Target sequence: MNFITEPGRIWLPGEDGKVLAEVTFPLDERGVAQIDHTFVDGSLRGQGMAGQLLAALAAHLRSEGIKASPVCSYALSWFQKHPDQQDLLA

Starting nanobody (VHH) sequence: QVQLVESGGGLVQPGGSLRLSCAASGFTLSDSSMTWVRQAPGKGPEWIAVIYKSEIHYRTDSTKGRFTISRDNAKNTLYLQMTSLKPEDTALYYCAKHEAKRSNFAYRGPGTQVTVSS

Modelled complex:
Amino acid sequence: MNFITEPGRIWLPGEDGKVLAEVTFPLDERGVAQIDHTFVDGSLRGQGMAGQLLAALAAHLRSEGIKASPVCSYALSWFQKHPDQQDLLA
Amino acid sequence: QVQLVESGGGLVQPGGSLRLSCAASGFTLSDSSMTWVRQAPGKGPEWIAVIYKSEIHYRTDSTKGRFTISRDNAKNTLYLQMTSLKPEDTALYYCAKHEAKRSNFAYRGPGTQVTVSS
């Protein structure tokens, strides 16, 4: 997937530049990413897009040396199902 | 009131250059993810470039190396510098502002027409 990475956000643009999928993770005062929002457009449902977003986010956090706190329910569930990624949790 | 107003379009010959402007009011440009979009007659809209803070992303397949997005924060104005223009670049060009945690552009301008023709 051709995700766009911005400070505190990874997202997938549609052809017209609208947001088809996104995860937001603003850093708190200690530099911990608060994963507080995931969104996938209905047109992408059933294709594992939210999992791909979280996988891309995990890779980004690891490459930057950033720890995370899963705030939104999808992120919490994702880390529970991926014990190999739990070392990223603050 | 959020407003976006584009200017700088016009008729240009192939190989020419134009700089489009998008004057923003009612919000601070650097606080939003901003997108240039174009729409050719009879076609769907196509995003060109996105800017947010210091991050810039281009749609590389159709605009590679020819277009540059930039921002002047003091003037609250977004720019698209276009060079080596081709007839297929003929389109209505507009800037768009994303709304936080929504799938749609919250605001767009009326656009400025770019016509590339001999």

The target is an N-acetyltransferase from Eubacteriales, possibly a single domain of it. The site spans strands carrying I4, E6, R9, W11, E22, D36, H37 and F39, and loops that include P7, D41 and the stretch from E15 to V19. The nanobody meets it with all three binding loops (CDR1, CDR2 and CDR3) and part of its framework.

Numbering runs sequentially along each chain, without an antibody scheme, and every swap is in the binder. All structures and effects are computed rather than measured, with each outcome resting on how a structure prediction rates the interface.

## Trial 1: position 104

Problem: What does N104->D in CDR3 do to the starting design?

Solution: Computed binding is essentially unchanged. N104 only grazes target K18, and the aspartate rests against it without forming a salt bridge. The starting design stays in place.

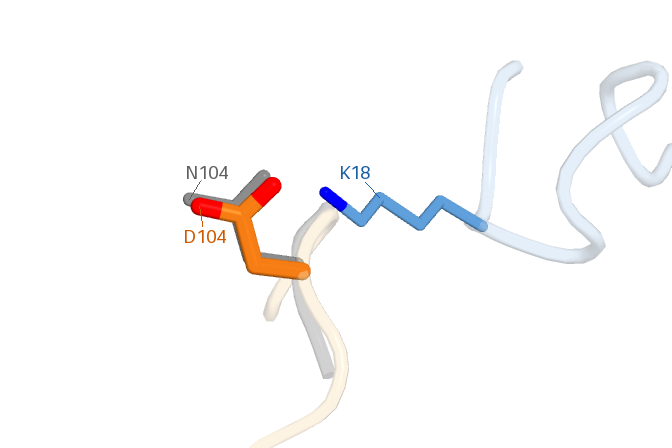
N104->D beside target K18, with the old side chain gray, the new one orange and target residues blue. Only one of the repeated predictions is pictured each time, with dashes for its possible hydrogen bonds; the description keeps to bonds found in a majority of the models.

## Trial 2: positions 101, 104 and 105

Problem: How does the starting design fare with K101->S + N104->Y + F105->Y in CDR3?

Solution: It becomes a far poorer predicted binder, with no reliable placement on the target. Serine cannot keep K101's salt bridge to target D36, a plausible cost, though the tyrosines replacing residues near target K18 and G17 may also contribute.

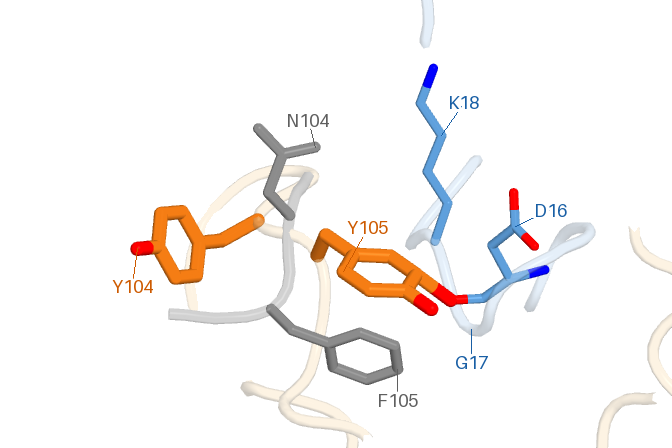
N104->Y + F105->Y with target D16, G17 and K18.

## Trial 3: positions 33, 59 and 105

Problem: What follows from S33->K + R59->K + F105->L, one swap in each CDR?

Solution: Computed binding goes down. Originally, S33 hydrogen-bonds to target E6, R59 holds target E15 by its charge and backbone, and F105 lies against target G17. The variant's position is uncertain, so which of these contacts survive is unknown.

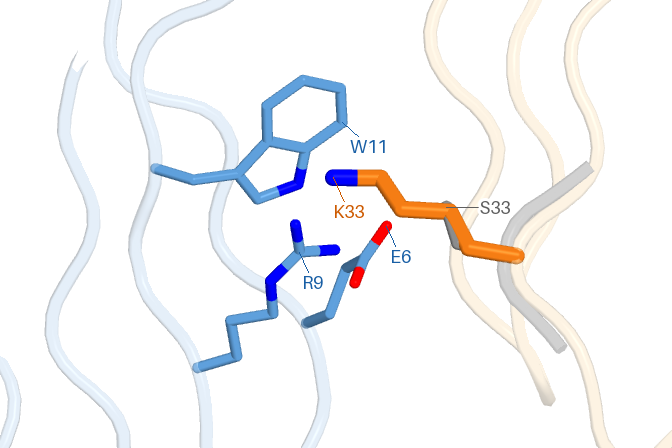
S33->K laid onto the earlier pose, with target E6, R9 and W11.

## Trial 4: position 55

Problem: What happens with E55->G in CDR2?

Solution: Computed binding goes down sharply, and no dependable complex emerges. Glycine removes a side chain that rests on target P7. It also frees the backbone, which may unsettle CDR2 and matter more than that small contact.

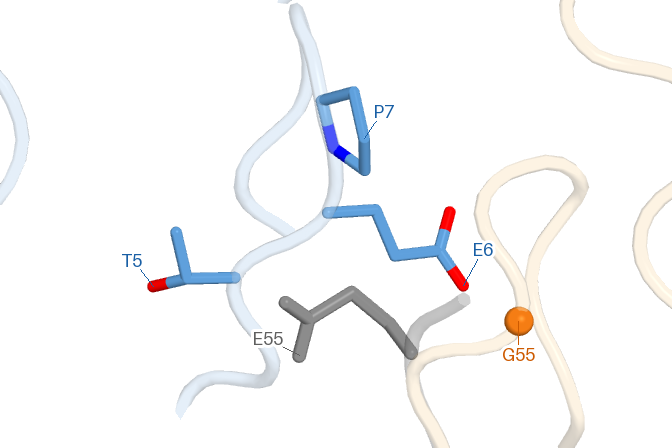
E55->G laid onto the earlier pose, with target T5, E6 and P7.

## Trial 5: positions 98, 101 and 102

Problem: How does CDR3 respond to H98->W + K101->H + R102->F?

Solution: The variant is a much poorer predicted binder and cannot be placed with confidence. Tryptophan may crowd H98's spot beside target W11, while mostly neutral histidine is unlikely to replace K101's salt bridge to target D36. R102 only skims target V19 and E22, but the three effects cannot be separated.

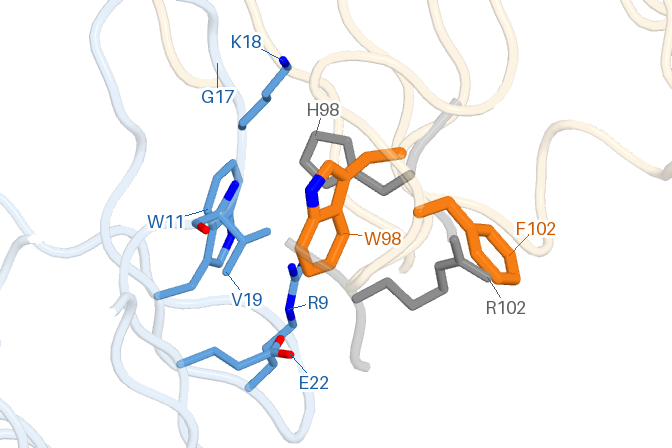
H98->W + R102->F on the earlier pose, with target R9, W11, V19 and E22.

## Trial 6: position 98

Problem: What does H98->T do by itself?

Solution: Computed binding goes up, making this the best design so far. Histidine touches target W11 and hydrogen-bonds to the backbone of target G17. Threonine keeps W11, hydrogen-bonds to target R9 instead and meets target V19, so its compact hydroxyl and methyl groups seem to suit this partly polar spot. Elsewhere, binder V50 shifts from target W11 to I4, and framework V37 reaches target D16.

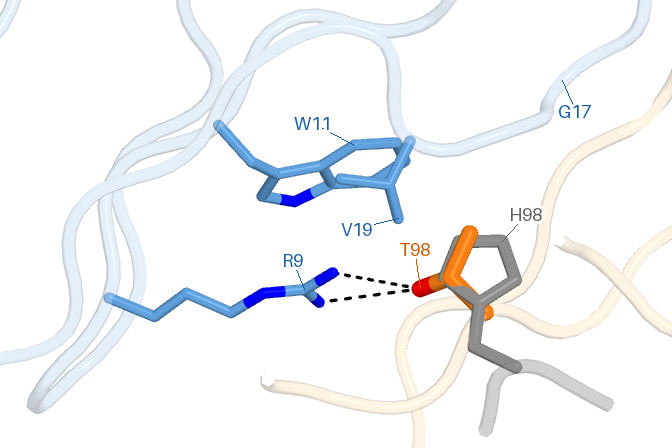
H98->T with target R9, W11, G17 and V19.

## Trial 7: position 57

Problem: With T98 carried forward, what comes of H57->I in CDR2?

Solution: The result is a far poorer predicted binder, with an unresolved binding mode. H57 lies against target I4, which might seem a natural partner for isoleucine. The ring's flat shape or polarity may therefore matter more than hydrophobicity.

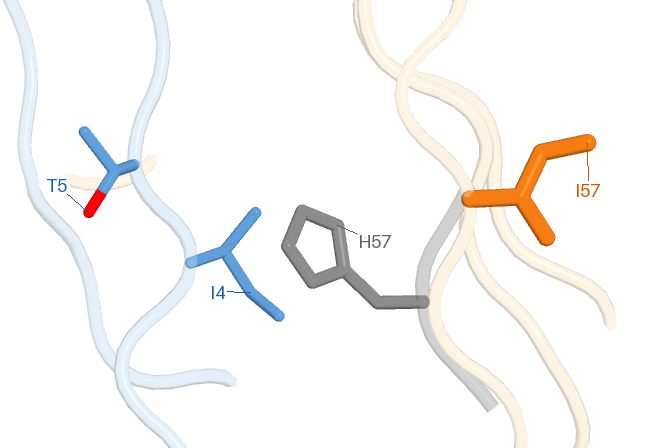
H57->I laid onto the earlier pose, with target I4 and T5.

## Trial 8: positions 52, 98 and 104

Problem: Where does Y52->A + T98->S + N104->F lead?

Solution: Computed binding goes down steeply, leaving no trustworthy arrangement. Alanine removes the CDR2 ring covering target E6 and P7, and serine lacks threonine's methyl group near target W11 and V19. Phenylalanine might also disturb N104's backbone hydrogen bond with target V19. Any of these could contribute.

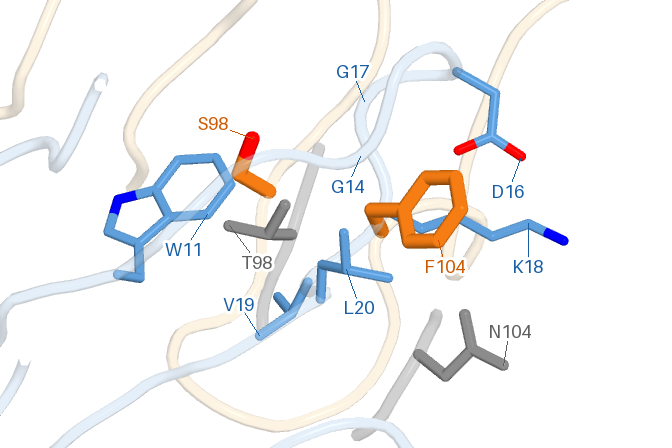
T98->S + N104->F on the earlier pose, with target W11, G17, K18 and V19.

## Trial 9: positions 50, 104 and 105

Problem: What is the effect of V50->M + N104->R + F105->E?

Solution: This is a much poorer predicted binder. In CDR2, methionine trades target I4 for W11, P13 and G17. R104 loses the backbone bond to target V19, and E105 brings a negative charge close to target D16, probably causing repulsion. Binder S33 also loses its hydrogen bond to target E6.

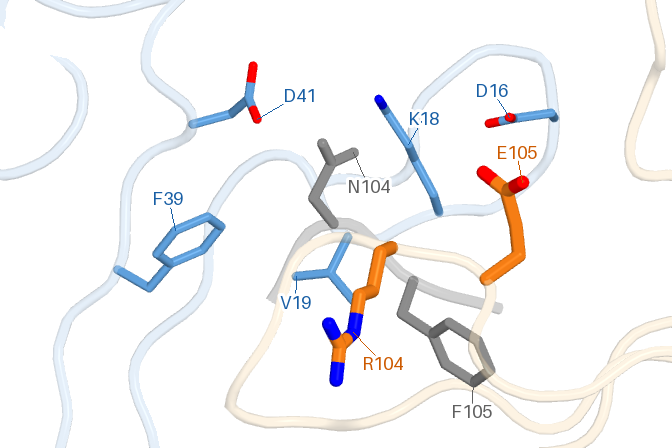
N104->R + F105->E with target D16, K18, V19, F39 and D41.

## Trial 10: a ring at position 98

Problem: How does T98->Y compare with the best design so far?

Solution: Computed binding goes down a long way, and the nanobody finds no convincing position. Tyrosine is probably too bulky for the space threonine occupies among target R9, W11 and V19.

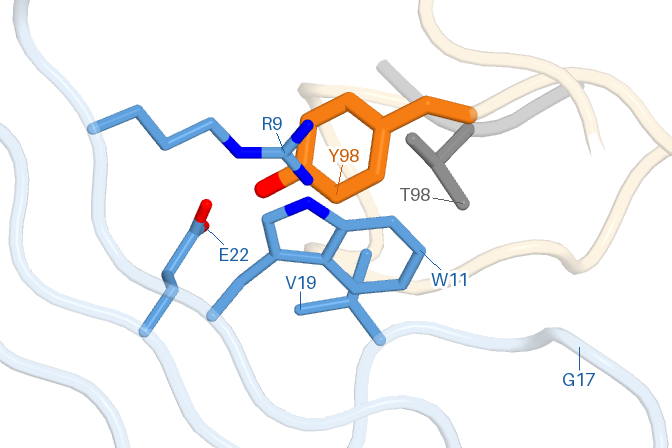
T98->Y laid onto the earlier pose, with target R9, W11 and V19.

## Trial 11: glycine at position 98

Problem: What about T98->G, which removes the side chain?

Solution: It gives a far poorer predicted binder with no reliable pose. Glycine cannot supply threonine's hydrogen bond to target R9 or its packing against target W11 and V19. Smallness alone appears insufficient here.

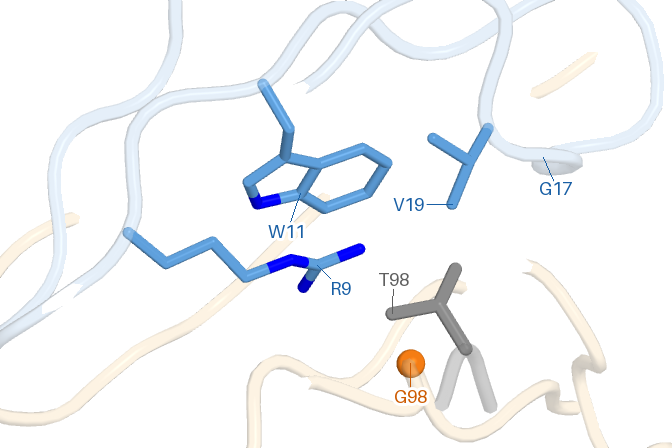
T98->G with target R9, W11, G17 and V19.

## Trial 12: position 99

Problem: What does E99->L in CDR3 change?

Solution: Computed binding goes down heavily. Both residues only brush the target around R9, so direct contacts do not explain the drop. The effect may be indirect, since binder K101 leaves target T24 and binder N104 loses its backbone bond to target V19.

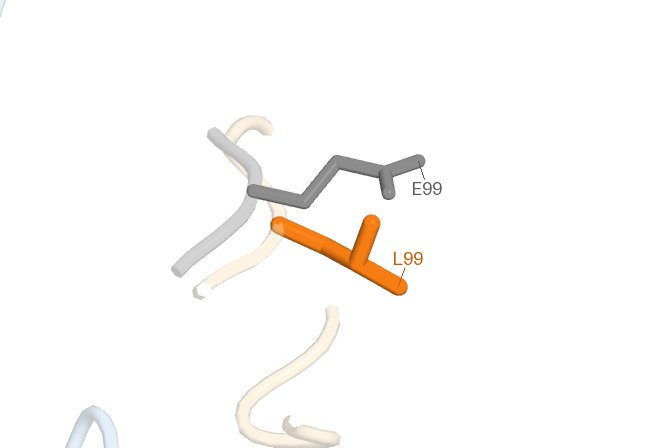
E99->L, with no target residue close enough to be drawn.

## Trial 13: position 100

Problem: How does the design fare with A100->P in CDR3?

Solution: It is a better predicted binder and becomes the best design so far. Alanine sits against target R9, whereas proline only lightly touches target R9, E22 and T24. Framework W47 gains contact with target E15. Proline restricts the backbone, so it may help by holding CDR3 in a suitable shape.

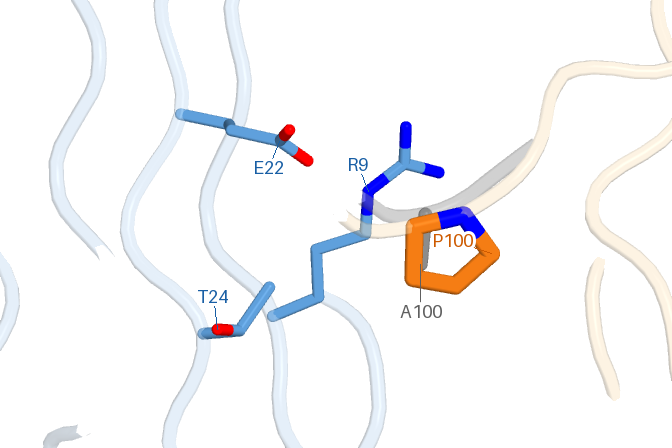
A100->P with target R9, E22 and T24.

## Trial 14: positions 33, 98 and 101

Problem: Starting from the design with T98 and P100, what does S33->W + T98->F + K101->L do?

Solution: Computed binding goes down greatly, and the complex is too uncertain to read. These hydrophobic side chains replace the partners of three charged target residues: S33 bonds to E6, T98 to R9 and K101 to D36. Lost polar pairing and added bulk are both plausible causes.

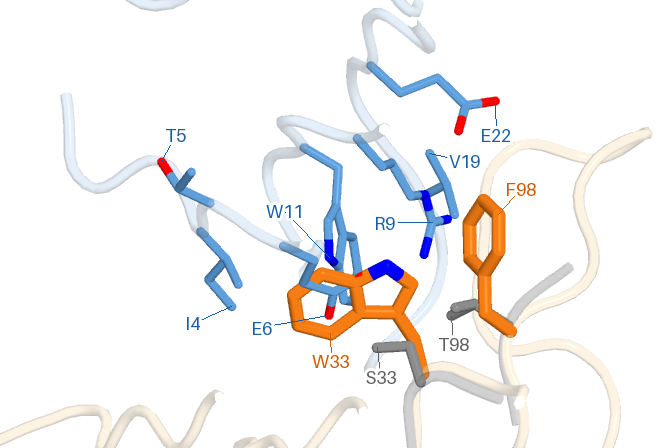
S33->W + T98->F on the earlier pose, with target E6, R9, W11 and V19.

## Trial 15: positions 55, 103 and 104

Problem: What results from E55->R + S103->R + N104->D?

Solution: Computed binding goes up, and all three swaps join the best design so far. R103 keeps serine's contact with target F39, forms a salt bridge with target D41 and takes over N104's backbone bond to target V19. D104 gives up asparagine's hydrogen bond to D41 and pairs with target K18, while position 55 stays peripheral.

Matching charges plausibly explain the gain, though no swap can take sole credit. N104->D alone makes no clear difference in the starting design, so any benefit may depend on its neighbours.

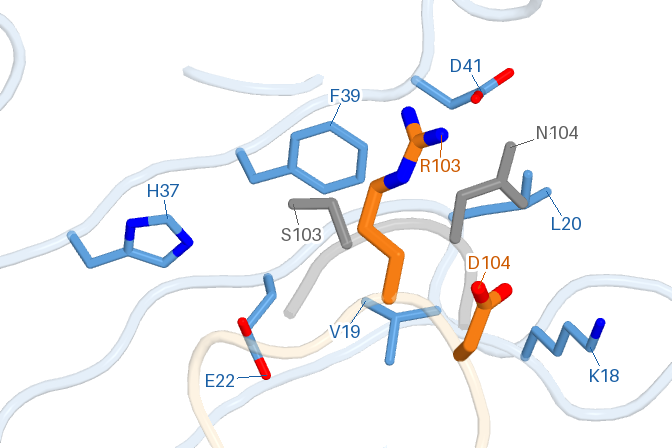
S103->R + N104->D with target K18, V19, F39 and D41.

## Trial 16: position 52

Problem: With those swaps in place, what does Y52->R in CDR2 do?

Solution: It makes a far poorer predicted binder. Arginine touches target E6 without forming a salt bridge and loses tyrosine's contact with target P7. Aromatic rings pack well against proline, which may explain the preference. Binder R103 also loses its salt bridge to target D41.

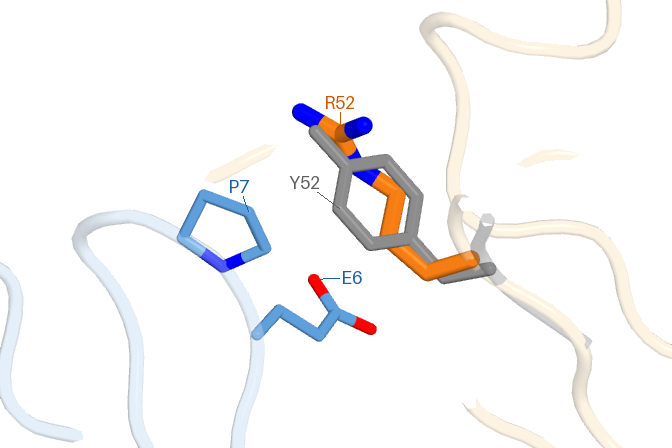
Y52->R with target E6 and P7.

## What the predictions favor

The overall best design comes from trial 15 and carries E55->R + H98->T + A100->P + S103->R + N104->D. It is a far better predicted binder than the start, with a confidently modelled interface.

Final sequence: QVQLVESGGGLVQPGGSLRLSCAASGFTLSDSSMTWVRQAPGKGPEWIAVIYKSRIHYRTDSTKGRFTISRDNAKNTLYLQMTSLKPEDTALYYCAKTEPKRRDFAYRGPGTQVTVSS

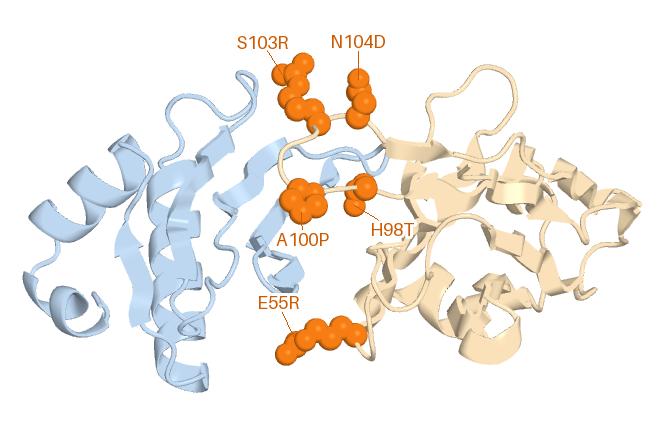
The whole final complex, with the target pale blue, the binder pale orange and side chains that differ from the start as orange spheres.

The predictions favor a CDR3 whose charges complement the target's: K101 against target D36, R103 against target D41 and D104 against target K18. They prefer a compact hydrogen-bonding threonine at 98, facing target R9, along with glutamate at 99 and proline at 100, which may shape the loop.

Outside CDR3, they favor an aromatic Y52 over target P7 and histidine at 57 beside target I4. The best design also retains the small, polar S33 at target E6 and framework W47 along target P13 to G17, although neither is tested alone.

The predictions argue against tyrosine or glycine at binder position 98, arginine at 52, glycine at 55, isoleucine at 57 and leucine at 99. Combined swaps also suggest, less firmly, avoiding bulk at 33, loss of the positive charge at 101 and an acidic residue at 105 near target D16.